The target is the SMC-Scp complex subunit ScpB from Gemmatimonadota.

Target sequence: MAARPHRLSAASLETLAIIAYRQPIGRAEIEEIRGVNVGGVLKSLHERGLIDVVGRGEGLGRPLLYGTTPLFLEQFALRHLEELPRADELAVALRAEPRPL

Starting binder sequence: SEELVERVREELDRFFRLIRRGVRELRRKGRPSREDYERLLERVRAVREAIEGSEEIKAIEDEPLYIKVFVLDLWLRGLEKELEAQ

The two are predicted to dock like this:
Amino acid sequence: MAARPHRLSAASLETLAIIAYRQPIGRAEIEEIRGVNVGGVLKSLHERGLIDVVGRGEGLGRPLLYGTTPLFLEQFALRHLEELPRADELAVALRAEPRPL
Amino acid sequence: SEELVERVREELDRFFRLIRRGVRELRRKGRPSREDYERLLERVRAVREAIEGSEEIKAIEDEPLYIKVFVLDLWLRGLEKELEAQ
């Protein structure tokens, strides 16, 4: 019987979903959304290759910003990120004036 | 079961595309009304509840499906926040 891969915890899946939904995103905002510390979860997701640093925030401190990797897309059966709804799409759609398309 | 999960993932992908189209249509109408928000919220909730109400789907514990469901939950929370701001 082949060994099964380790499953992600609920905490890891929730954190991963937040990153996929709002990337690029920093640790502080992830913690605000989750209501708990995420340092260990971020380290675990990074070690698994599912997230990576994709930039730094603007301003003083220049916090690390996270995003999902190509491995995330493969393991979660996504051809590209646009298959998921994004936070910025929702905010624009619900607040902005109409635009010609 | 593997076939069931695949069908559910495909249907959820189709639903995401329908949501995006609905959101674009709301943008074209101008500023969405409270009723527009409520209709969109009801549609998203119905899909989420259908998935959450299926013990068979939950027993499979498919990680790609759970990610999509969590993203749907985040979107629902965003809609609820916008509705409260009205």

All structures and binding effects described here, however plausible, are computed predictions rather than measurements.

Step 1 makes the substitution p.Pro64Phe in binder helix 4, where the proline rests against target Phe76. The predicted interface is far worse than that of the reference, the best design so far, which at this point is the starting binder. No reliable binding pose emerges, perhaps because the aromatic ring is too bulky here.

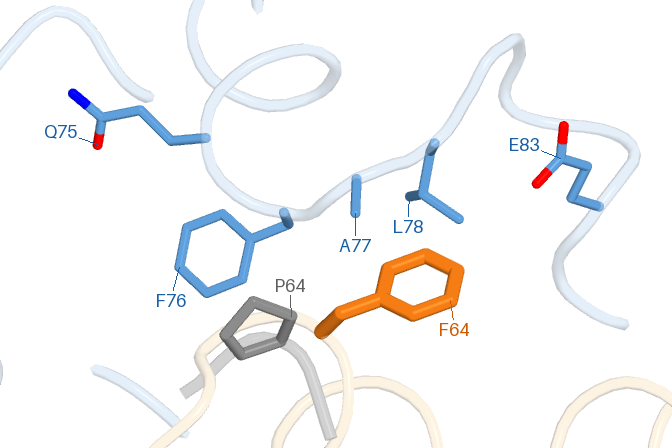
Substitution p.Pro64Phe, overlaid on the earlier pose near target Phe76, with the old side chain gray, the new one orange and target residues blue. Throughout, dashed lines are the polar contacts of just the one model drawn; the description keeps to bonds found in a majority of the models.

Step 2 tests p.Leu74Val, also in helix 4, where leucine packs against target Ile18 and Tyr21. The substitution is predicted to be very harmful to binding, and the complex has no dependable pose. Shorter, β-branched valine probably cannot fill the space as leucine does.

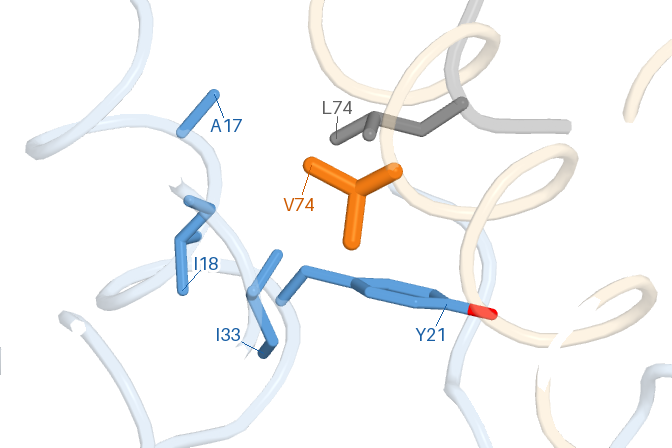
Substitution p.Leu74Val beside target Ile18 and Tyr21.

Step 3 introduces p.Tyr37Arg in helix 2. The tyrosine lies against target Leu94 and hydrogen-bonds to its backbone. Swapping in arginine is expected to leave a much weaker binder. Its placement on the target becomes uncertain; a flexible, charged chain may be a poor partner for leucine.

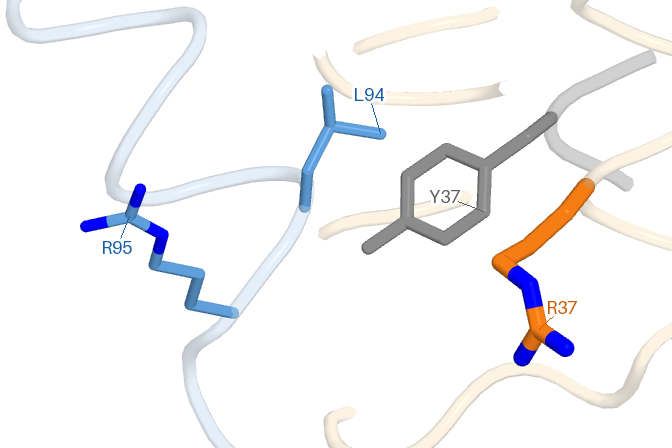
Substitution p.Tyr37Arg, overlaid on the earlier pose near target Leu94 and Arg95.

Step 4 makes p.Gly78Asp in helix 4, where glycine only grazes target Leu90. The variant is predicted to bind far more tightly and becomes the reference. Aspartate packs against and hydrogen-bonds to target Tyr21, and forms a salt bridge with target Arg22. Engaging these polar groups apparently outweighs the loss of binder Tyr37's hydrogen bond to target Leu94.

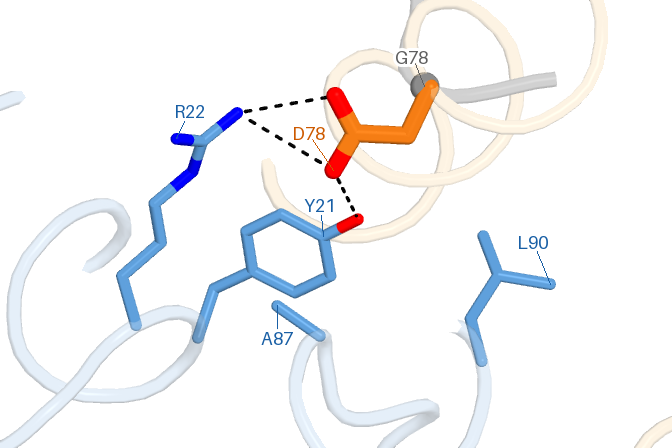
Substitution p.Gly78Asp beside target Tyr21 and Arg22.

Step 5 combines p.Lys68Gln, p.Leu74Ala and p.Leu79Met in helix 4. Lys68 skims target Leu78 and Leu84, Leu74 meets target Ile18 and Tyr21, and Leu79 meets target Leu90 and Leu94. The predicted outcome is a steep decline. The binder shifts and glutamine reaches target Ala77 and Leu78, but alanine scarcely meets Tyr21 and methionine keeps only Leu90. Lost hydrophobic packing is a plausible cause.

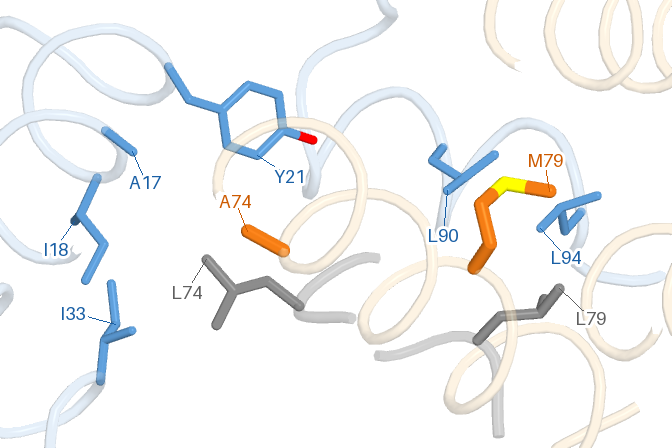
Substitutions p.Leu74Ala and p.Leu79Met near target Ile18, Tyr21, Leu90 and Leu94.

Step 6 tests p.Val71Asp in helix 4, where valine sits among target Ala17, Tyr21, Leu84 and Pro85. The interface is likely far worse than the reference's, and no convincing pose is found. Burying a carboxylate among largely nonpolar groups would strip its water with little compensation.

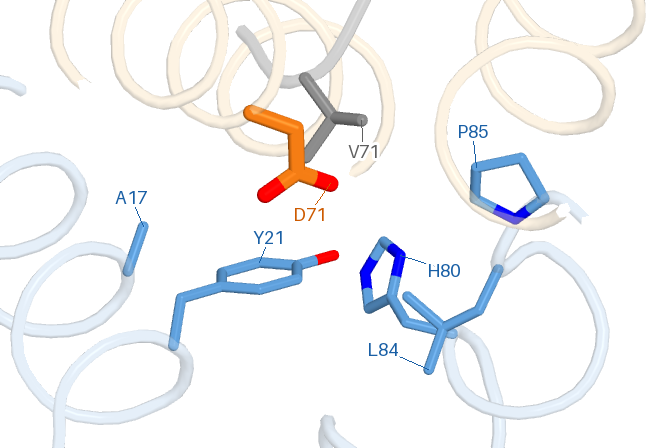
Substitution p.Val71Asp among target Ala17, Tyr21, Leu84 and Pro85.

Step 7 combines p.Glu63Tyr, p.Tyr66Ile and p.Leu74Ile in helix 4. Glu63 hydrogen-bonds to the target's Leu8 backbone and touches its Leu8, Leu13 and Phe76; Tyr66 also touches Leu13, while Leu74 contacts target Ile18 and Tyr21. The set is predicted to harm binding. In a shifted pose, Tyr63 adds target Pro5 and Arg7 and Ile74 adds target Ala17, but Ile66 nearly loses Leu13. No single substitution can be blamed.

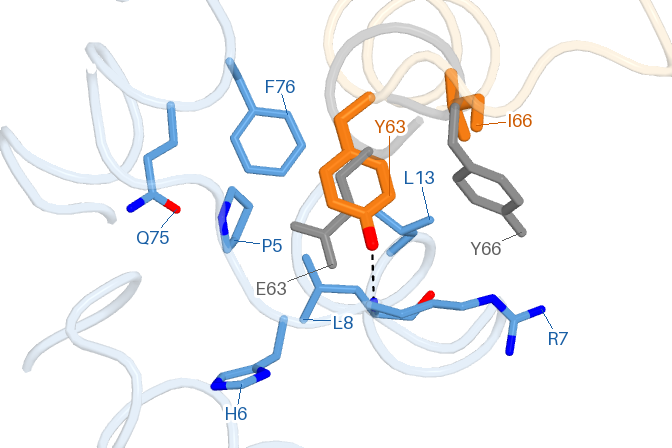
Substitutions p.Glu63Tyr and p.Tyr66Ile near target Arg7, Leu8, Leu13 and Phe76.

Step 8 makes p.Pro64Leu, at the proline against target Phe76. Leucine is expected to give a stronger binder, and this variant becomes the reference. It keeps the Phe76 contact, while binder Lys68 gains packing on target Leu84 and binder Tyr37 and Val71 lose some contacts. These exchanges do not clearly explain the gain.

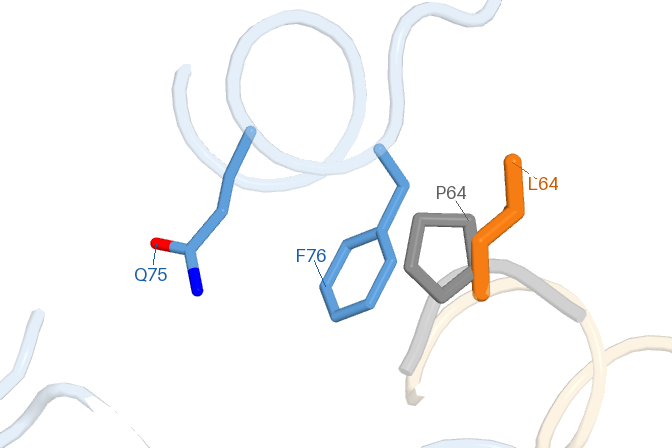
Substitution p.Pro64Leu beside target Gln75 and Phe76.

Step 9 tests p.Ile67Leu in helix 4, where isoleucine nestles among target Leu13, Leu16, Ala17 and Phe76. The variant is predicted to bind more loosely than the reference. Leucine gains target Phe72 and Leu84 but gives up Leu13, suggesting that shape matters here as well as hydrophobicity.

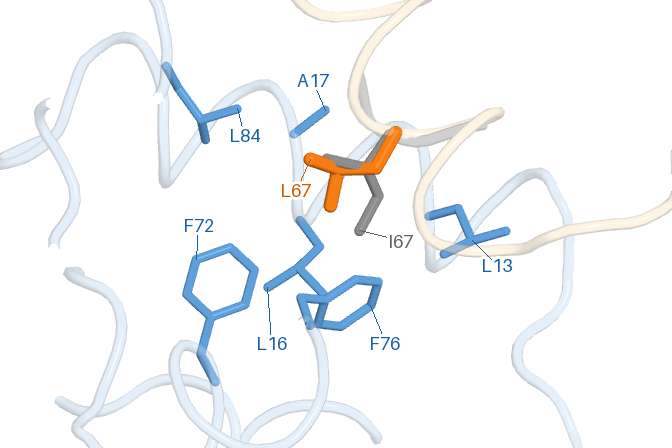
Substitution p.Ile67Leu among target Leu13, Leu16, Phe72, Phe76 and Leu84.

Step 10 makes p.Val23Ile in helix 1, where valine just brushes target Ala93. The modelled outcome is a decline in binding. Isoleucine packs against Ala93, but binder Arg27 loses that contact, and binder Phe16 and Ile67 lose target Leu84 and Leu16, respectively. Other contacts form, so the cause is unclear.

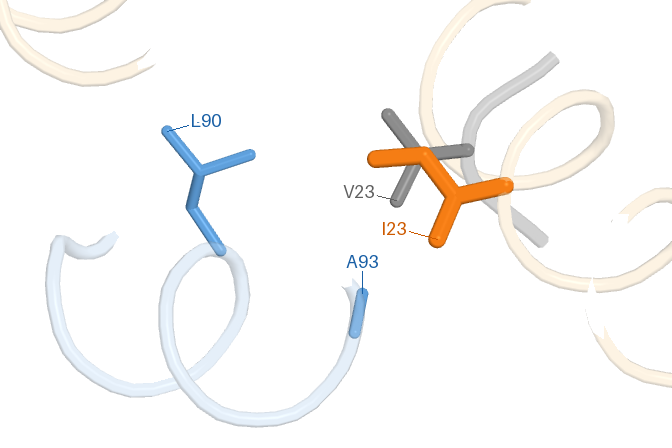
Substitution p.Val23Ile near target Leu90 and Ala93.

Step 11 introduces p.Ile67Trp, replacing the isoleucine that contacts target Leu13, Leu16, Ala17 and Phe76. The predicted interface is far worse than the reference's, with no trustworthy pose. The indole is probably too large for this hydrophobic site.

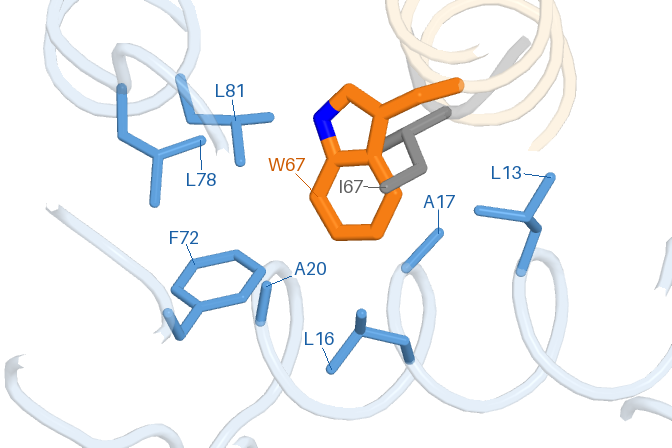
Substitution p.Ile67Trp near target Leu13, Leu16, Ala17 and Phe72.

Step 12 tests p.Leu64Tyr, at the leucine against target Phe76. The substitution is predicted to be strongly detrimental to binding. Tyrosine touches Phe76 and also target Ala77, but the binder moves. Together with step 1, this suggests that aromatic bulk here disturbs the wider fit.

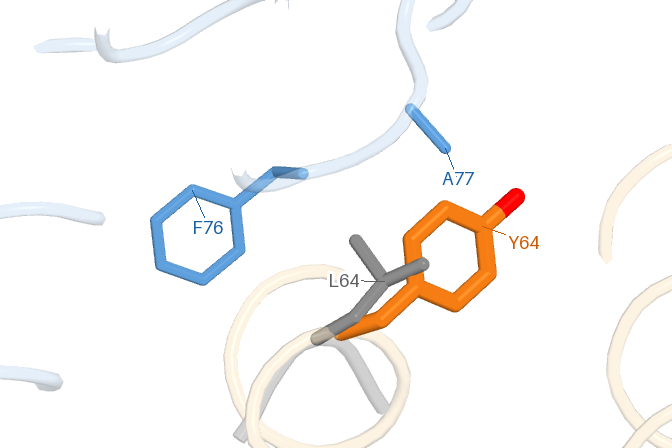
Substitution p.Leu64Tyr beside target Phe76 and Ala77.

Step 13 combines p.Phe16Tyr in helix 1 with p.Val71Tyr and p.Leu79Val. The old residues contact, respectively, target Leu84 and Pro85; Ala17, Tyr21 and Pro85; and Leu90 and Leu94. Swapping in all three is expected to weaken binding greatly. The binder repositions: Tyr71 meets target Ala20 and Tyr21, Tyr16 hardly reaches Leu84, and Val79 has no lasting contact. Crowding at position 71 and lost packing may both contribute.

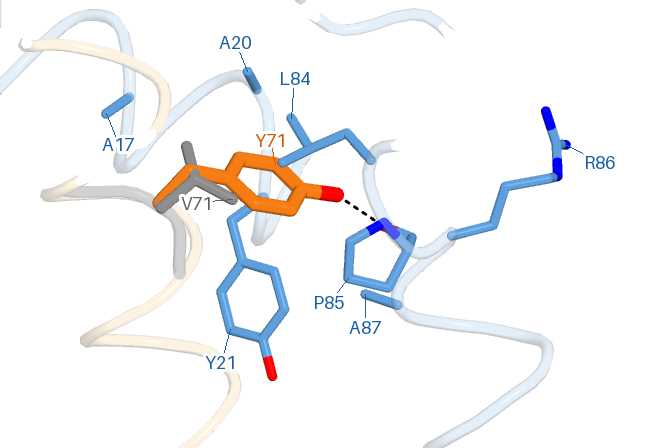
Substitution p.Val71Tyr near target Ala17, Ala20, Tyr21 and Pro85.

Step 14 combines p.Glu61Tyr, p.Ile67Trp and p.Val71Phe. Glu61, in a loop, makes a backbone hydrogen bond to target Arg7, while Ile67 and Val71 flank target Ala17. The variant likely binds far more loosely than the reference and has no credible pose. Tryptophan at 67 had that effect alone, so it may be sufficient.

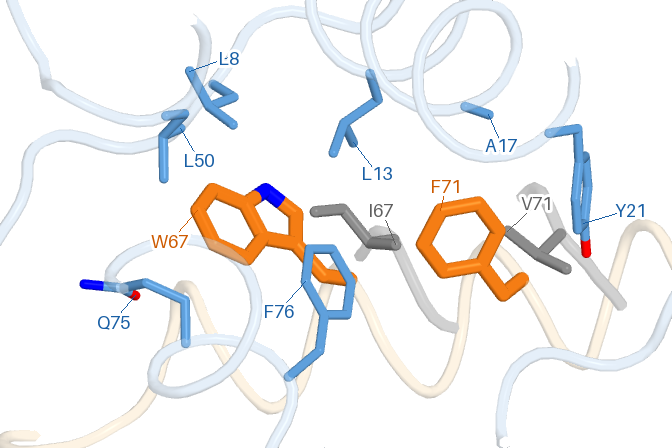
Substitutions p.Ile67Trp and p.Val71Phe near target Leu13, Ala17, Tyr21 and Phe76.

Step 15 combines p.Glu63Gln, p.Val71Leu and p.Asp78Ser. Glu63 contacts target Arg7, Leu8 and Leu13; Val71 contacts target Ala17, Tyr21 and Pro85; and Asp78 engages target Tyr21 and Arg22. The predicted outcome is a sharp drop in binding, and the pose is unresolved. Serine cannot keep the salt bridge, one possible cause among three substitutions.

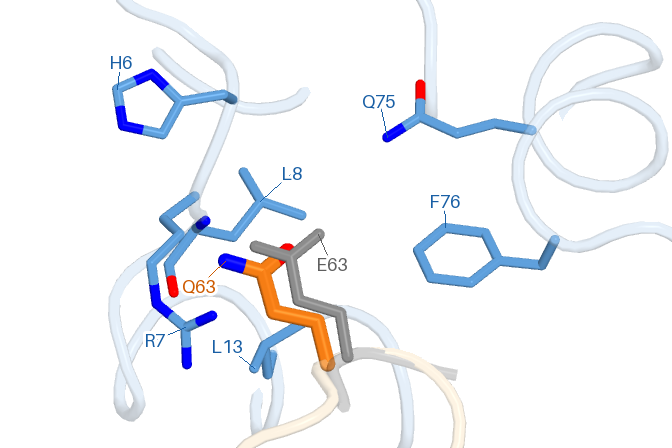
Substitution p.Glu63Gln, overlaid on the earlier pose near target Arg7, Leu8 and Leu13.

Step 16 combines p.Phe16Ile, p.Leu64Gly and p.Phe70Leu. Phe16 lies against target Leu84 and Pro85, Leu64 against target Phe76, and Phe70, in helix 4, against target Glu14, Ala17 and Ile18. The predicted interface is better, and the new reference keeps all three. Ile16 retains Pro85, Gly64 only grazes Phe76, and Leu70 trades Ile18 for target Leu13. Binder Arg20, Glu63 and Ile67 gain contacts with the target's Leu84 backbone, Phe76 and Phe72, respectively. Smaller side chains may let the binder settle better, though credit belongs to the set.

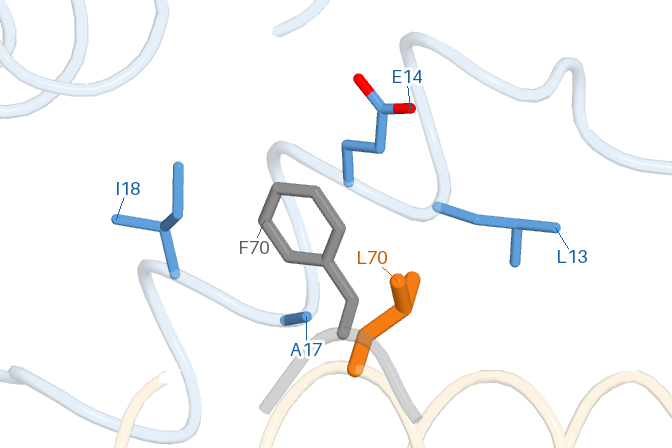
Substitution p.Phe70Leu beside target Leu13, Glu14, Ala17 and Ile18.

Step 17 combines p.Glu61Met, p.Lys68Gln and p.Glu82Phe. Glu61 lightly touches target Arg7, Lys68 pairs with target Glu83 and packs against target Leu84, and Glu82, in helix 4, rests on target Leu94. The set is predicted to be very damaging to binding. Met61 makes a backbone hydrogen bond to Arg7, but Gln68 moves to target Leu78 and Phe82 leaves Leu94. The shifted pose also costs binder Arg20 its hydrogen bonds to the target backbone, which may contribute.

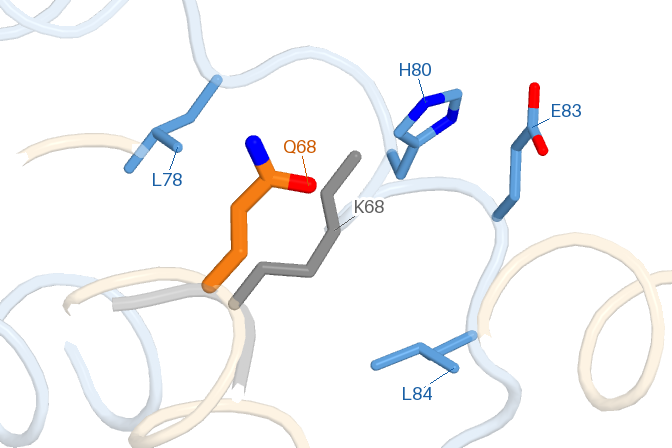
Substitution p.Lys68Gln near target Leu78, Glu83 and Leu84.

Step 18 tests p.Val71Leu alone, at the valine touching target Ala17, Tyr21 and Pro85. Swapping in leucine is expected to leave a weaker binder. It keeps those contacts and adds target Ala20 and Leu84, so the extra volume probably crowds a site that valine already fills.

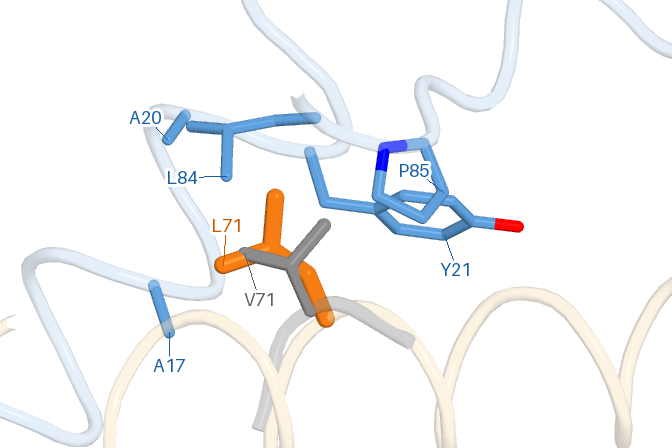
Substitution p.Val71Leu among target Ala17, Ala20, Tyr21, Leu84 and Pro85.

Step 19 combines p.Leu26Phe in helix 1 with p.Val71Tyr and p.Leu74Ile. Leu26 barely reaches target Leu94, while Val71 and Leu74 both contact target Tyr21. The variant is predicted to bind far more loosely than the reference. Phe26 packs against Leu94, Tyr71 hydrogen-bonds to the target's Pro85 backbone, and Ile74 adds target Ala17. However, binder Arg20 loses its bond to target Leu84 and binder Trp75 loses target Leu90, again consistent with crowding at 71.

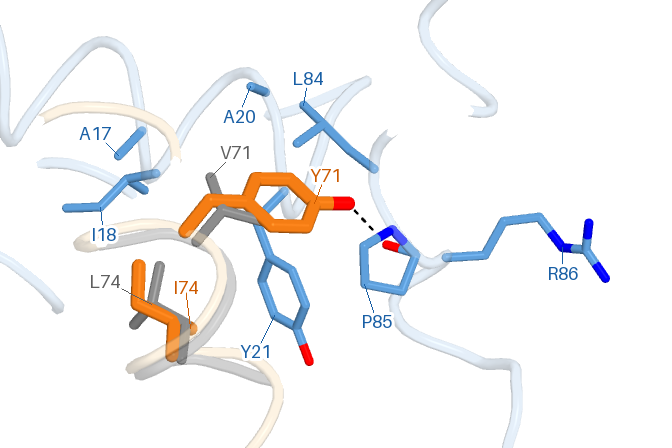
Substitutions p.Val71Tyr and p.Leu74Ile near target Ala17, Ile18, Tyr21 and Pro85.

The best design comes from step 16. It carries p.Phe16Ile, p.Pro64Gly, p.Phe70Leu and p.Gly78Asp, and is predicted to bind far better than the starting binder, with a confidently modelled interface.

Final binder sequence: SEELVERVREELDRFIRLIRRGVRELRRKGRPSREDYERLLERVRAVREAIEGSEEIKAIEDEGLYIKVLVLDLWLRDLEKELEAQ

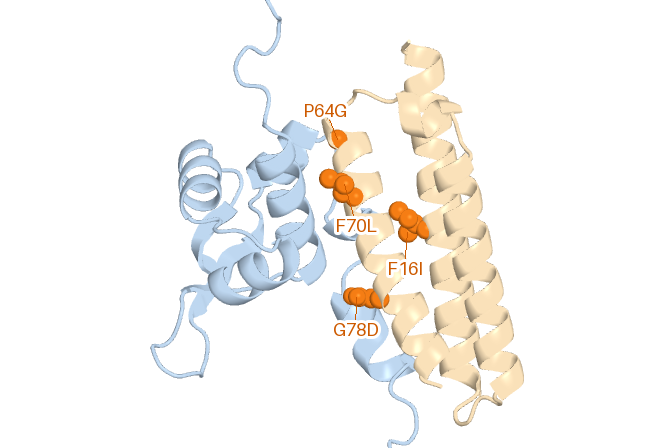
The final complex, with the target pale blue, the binder pale orange and side chains that differ from the start as orange spheres.

Against this target, the predictions favor a closely fitted hydrophobic face on binder helix 4. Position 67 suits isoleucine, among target Leu13, Leu16, Phe72 and Phe76. Position 71 suits compact valine, against target Ala17, Tyr21 and Pro85, and position 74 suits leucine, against target Ile18 and Tyr21. Binder Leu70, Trp75 and Leu79 extend this face, and Ile16 covers target Pro85, although their individual contributions are not isolated.

Around that face, the predictions favor matched polar groups, above all aspartate at 78 for target Tyr21 and Arg22. The best design also pairs binder Lys68 with target Glu83 and binder Arg20 with target Glu89, while binder Arg20 and Glu63 hydrogen-bond to the target backbone. The predictions argue against aromatic rings at 64, tryptophan at 67, negative charge or extra bulk at 71, shorter side chains at 74 and arginine at 37. They reward a good fit more consistently than added contacts.